Researcher: The target is a DUF1840 domain-containing protein from Pseudomonadota: MLYKFKSKAAADLIMLEPQGRQILEIIGKTPGSNGIVTAAQIPGAISALEAAVAASEAQPPAQEGKEAEDEDDQGNRAESVKLRQRAAPFIDMLRKSAAEQADVVWGV

The starting binder is a nanobody: EVQLVESGGGLVQPGRSLTLSCAASGFISDSDVVGWYRQAPGKQRELVAAIAFGDTDYADSVKGRFTISRDNAKNSIYLQMNSLRPEDTALYYCAAHDNRTSPEYWGQGTQVTVSS

Where do they meet?

Modeller: Numbering each chain sequentially, without an antibody scheme, the site centres on target strand residues L13 to M15. Binder V33, H97 and N99 meet that strand, and framework L47 covers target M1 and L2. CDR2 reaches the target's helical K82, Q85 and R86. However plausible, all the structures and binding effects here are computed, not measured.

Researcher: Taking the best design so far as the parent, characterise R to D at position 100 with S to V at position 102.

Modeller: Predicted binding is impaired. In the parent's CDR3, R100 grazes target A11 and S102 hydrogen-bonds to the target's D12 backbone. The mutant has no reliable pose, so contacts cannot explain the decline.

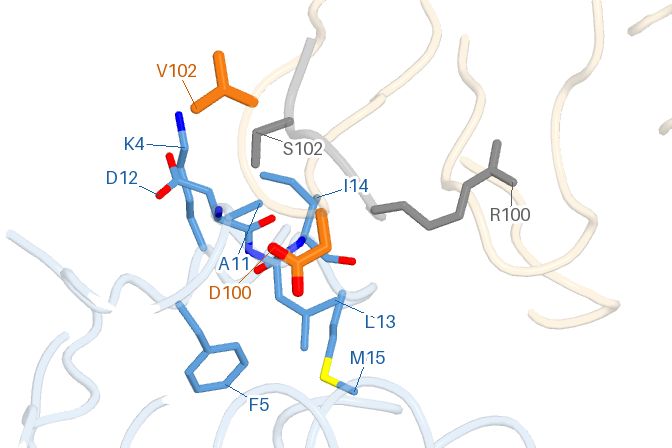
The mutations at 100 and 102, overlaid on the parent's pose, with old side chains gray, new ones orange and target residues, including A11 and D12, blue. Here and below, any dashes link polar atoms that lie close in one sampled model; the text counts only contacts that most of the models share.

Researcher: What verdict would you give A to K at position 52 with F to H at position 53?

Modeller: Neutral; predicted binding is flat, and the parent stays. K52 keeps alanine's contact with target L16 and adds a hydrogen bond to the I14 backbone, while H53 gives up target K82 and Q85. The pose shifts and CDR3 loses contacts, so gains and losses may cancel.

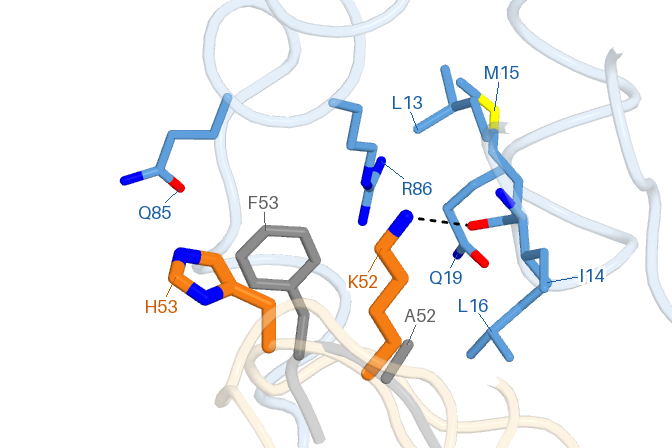
The mutations at 52 and 53, with target I14, L16 and Q85.

Researcher: Is my colleague right that A to I at position 50 with T to V at position 101 binds more poorly?

Modeller: Yes, according to the prediction. Binder A50 sits lightly against target L2 and L16, and T101 against A11. Isoleucine might crowd that space, but without a dependable pose the cause stays open.

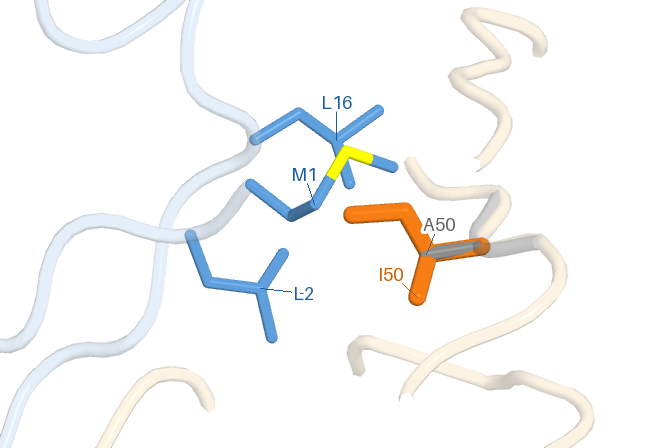
A to I at position 50, overlaid on the parent's pose, with target M1, L2 and L16.

Researcher: Could you check whether Y to F at position 58 makes a stronger partner?

Modeller: The model gives an equivalent one, so tyrosine stays. This CDR2 residue only brushes target M1, and phenylalanine makes no lasting contact, suggesting that the hydroxyl contributes little.

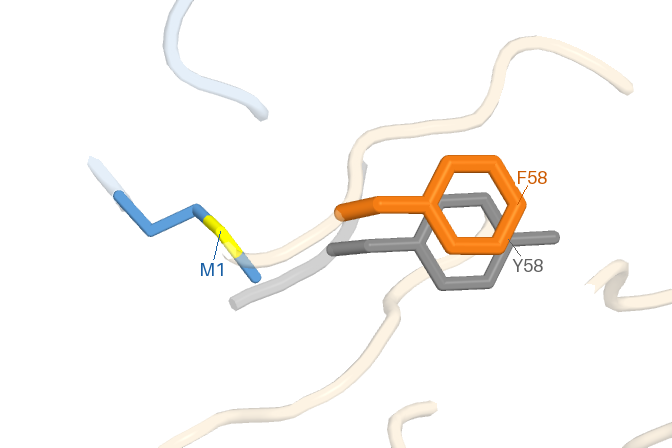
Y to F at position 58, with target M1.

Researcher: Characterise V to I at position 33 with F to E at position 53.

Modeller: Modelled binding is impaired. In the parent, V33 rests against target L2 and I14, and F53 against Q85. Extra bulk at one position or a charge replacing the ring at the other could be responsible, but the mutant cannot be placed reliably.

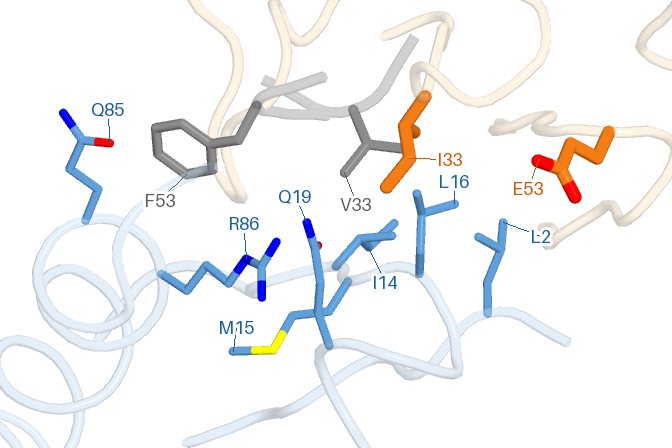
The mutations at 33 and 53, with target L2, I14 and Q85.

Researcher: Your verdict on F to Y at position 53 with D to K at position 57?

Modeller: Unfavourable; predicted binding goes down. Binder D57 lies near target E17, so lysine might seem a good match, while tyrosine only adds a hydroxyl to the ring beside target Q85. No trustworthy pose emerges to show why the pair fares badly.

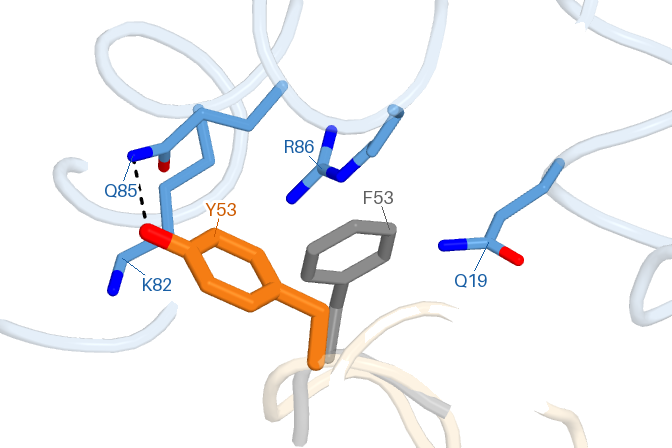
F to Y at position 53, with target K82, Q85 and R86.

Researcher: My colleague thinks S to G at position 102 with E to D at position 104 weakens binding. Is that true?

Modeller: No, it is predicted to bind more strongly and becomes the parent. G102 loses serine's hydrogen bond to target D12, and D104 just reaches target K4, where glutamate has no steady contact. Those contacts hardly explain the gain. Glycine may let CDR3 settle more comfortably, but neither mutation can be credited alone.

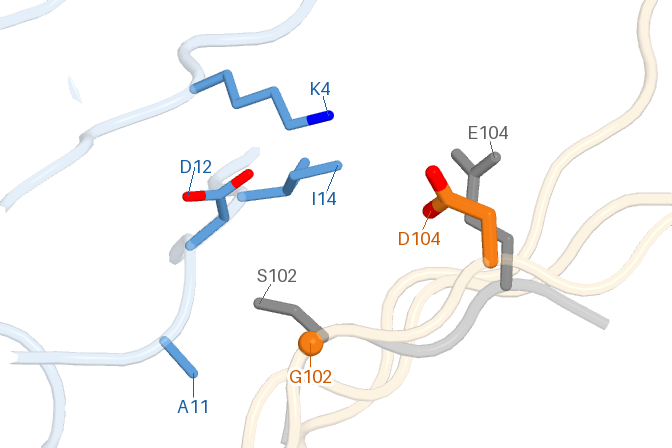
The mutations at 102 and 104, with target K4, A11 and D12.

Researcher: Does F to V at position 53 give the target a stronger partner?

Modeller: No, a weaker one in the model. The binder's ring lies against target Q85, which the smaller valine scarcely reaches. Binder G54 gains a backbone hydrogen bond to target K82, apparently too little to replace the lost packing.

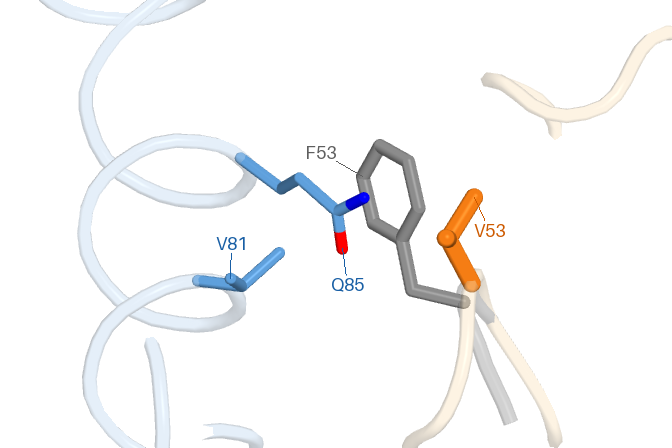
F to V at position 53, with target V81 and Q85.

Researcher: How would you characterise D to Q at position 57?

Modeller: Predicted binding improves, and the mutation is kept. The CDR2 aspartate touches target P18 but puts a negative charge near E17. Neutral glutamine lies against E17 and hydrogen-bonds to the backbones of target M1 and E17. Relieving repulsion and adding those bonds probably both help.

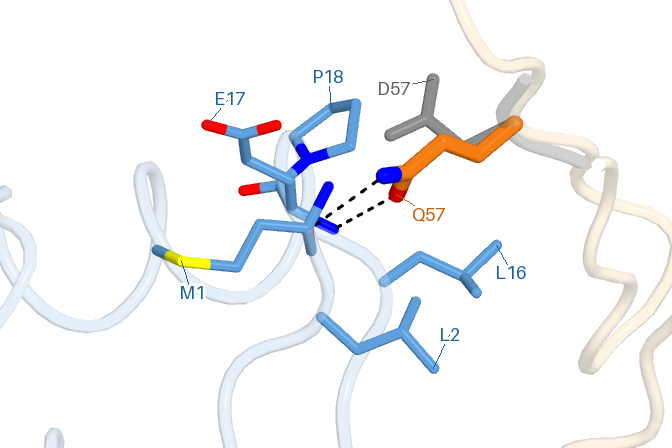
D to Q at position 57, with target M1, E17 and P18.

Researcher: What is the verdict on H to Y at position 97?

Modeller: Strongly unfavourable; computed binding falls steeply. This CDR3 histidine contacts target D12 and I14 and hydrogen-bonds to the D12 backbone. Tyrosine retains only the I14 contact, presumably because its longer side chain cannot put a polar group in the same place.

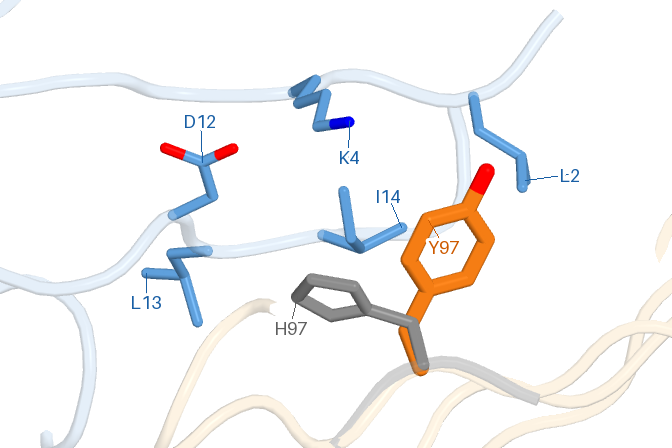
H to Y at position 97, with target D12 and I14.

Researcher: Does T to N at position 101 bind more poorly, as my colleague suspects?

Modeller: Yes, far more poorly in the prediction. Asparagine sits closer against target A11, and binder V33 gains contacts with target L2 and M15, but binder H97 loses its bond to the target's D12 backbone. Threonine may support the loop shape behind that bond.

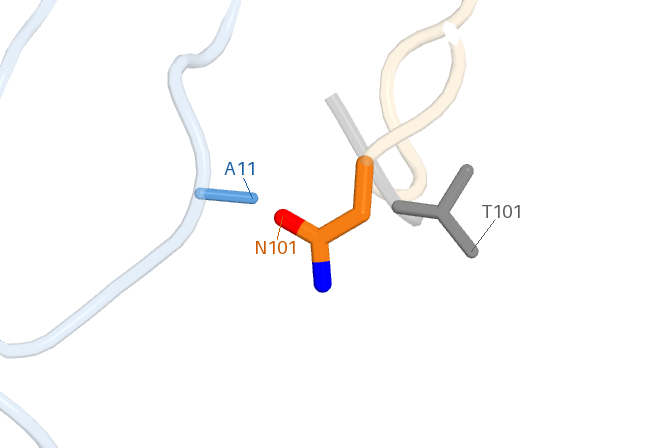
T to N at position 101, with target A11.

Researcher: Could you check whether T to E at position 56 with T to L at position 101 makes a stronger partner?

Modeller: It is predicted to make a much weaker one. The two positions still only skim target L16 and A11, respectively, yet binder H97 again loses its backbone bond despite extra packing elsewhere. That echoes the previous mutant, though E56 may contribute.

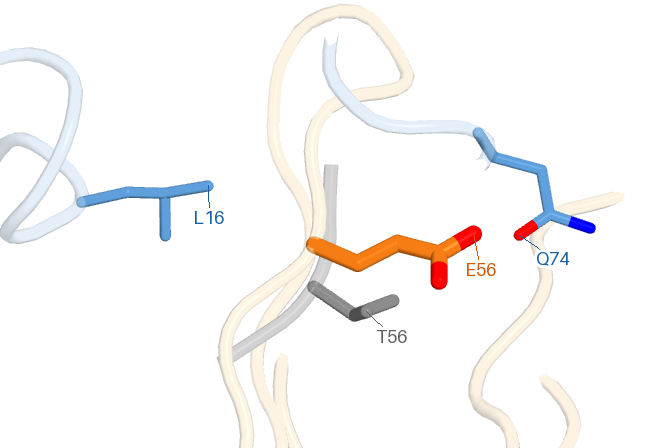
T to E at position 56, with target L16 and Q74.

Researcher: Characterise T to V at position 101 with D to W at position 104.

Modeller: Predicted binding is impaired. In the current parent, D104 forms a salt bridge with target K4, which tryptophan trades for contact with I14. V101, like threonine, merely grazes target A11. Losing the charge pair, the threonine hydroxyl or both could account for it.

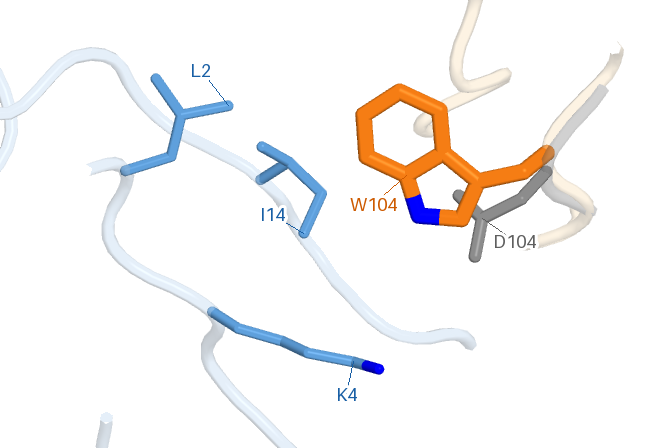
D to W at position 104, with target L2, K4 and I14.

Researcher: What verdict does D to K at position 55 get?

Modeller: Neutral; modelled binding is flat, and aspartate stays. Lysine keeps the contact with target Q19 but forfeits salt bridges to K82 and R86. The contacts do not explain this tolerance, though salt bridges often add little once the cost of shedding water is paid.

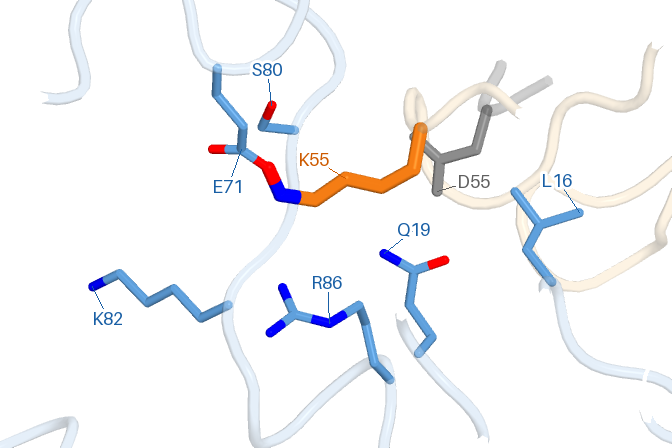
D to K at position 55, with target Q19, K82 and R86.

Researcher: My colleague expects poorer binding from V to T at position 33 with A to Q at position 52. Do you agree?

Modeller: No, predicted binding is far stronger, and this becomes the parent. T33 in CDR1 and Q52 in CDR2 preserve packing against target I14 and L16, respectively, and each adds a hydrogen bond to the I14 backbone. Binder F53 also gains target P89. Satisfying the strand's backbone without sacrificing packing probably helps, though the mutations' shares cannot be separated.

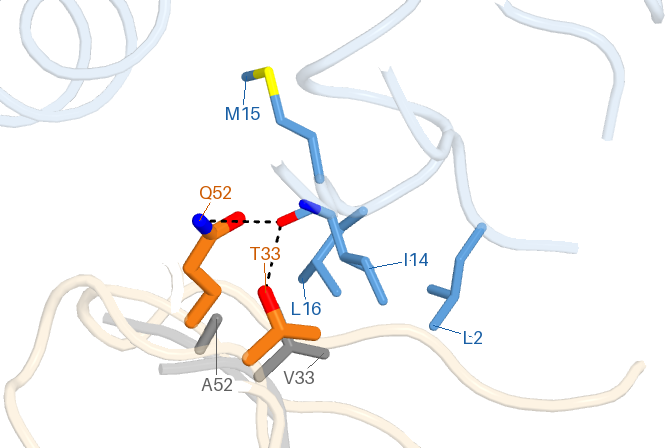
The mutations at 33 and 52, with target I14, M15 and L16.

Researcher: Does N to M at position 99 give a stronger partner?

Modeller: No, a far weaker one by prediction. Methionine keeps the contact with target L13 and reaches P89, but cannot replace asparagine's hydrogen bond to the I14 backbone. Binder H97 also loses packing against target D12. A new bond from binder Q52 to the target's L16 backbone seems not to compensate.

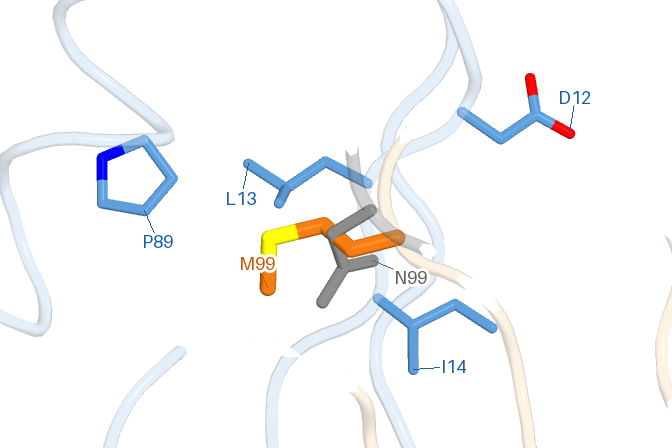
N to M at position 99, with target L13, I14 and P89.

Researcher: Which design ranks best overall?

Modeller: The one carrying T33, Q52, Q57, G102 and D104, which has a confidently modelled interface and is predicted to bind far better than the start: EVQLVESGGGLVQPGRSLTLSCAASGFISDSDTVGWYRQAPGKQRELVAAIQFGDTQYADSVKGRFTISRDNAKNSIYLQMNSLRPEDTALYYCAAHDNRTGPDYWGQGTQVTVSS

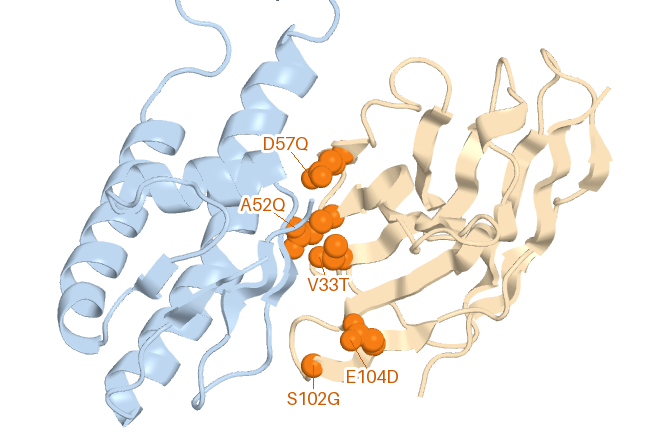
The whole final complex, target pale blue and binder pale orange, with side chains that differ from the start as orange spheres.

Researcher: What does this target want from a binder?

Modeller: The predictions chiefly favour polar side chains that hydrogen-bond to its backbone. Binder T33, Q52 and N99 converge on target I14, H97 engages target D12, and neutral Q57 reaches target M1 and E17. Around these, they favour phenylalanine at binder position 53 against the helix, threonine at 101, and G102 paired with D104. The charge at binder position 55 seems to matter less.

They argue against an acid beside target E17, shrinking binder F53 to valine, or replacing T101 just because it makes little contact. Above all, they disfavour giving up the backbone bonds made by binder H97 and N99, even in return for more packing.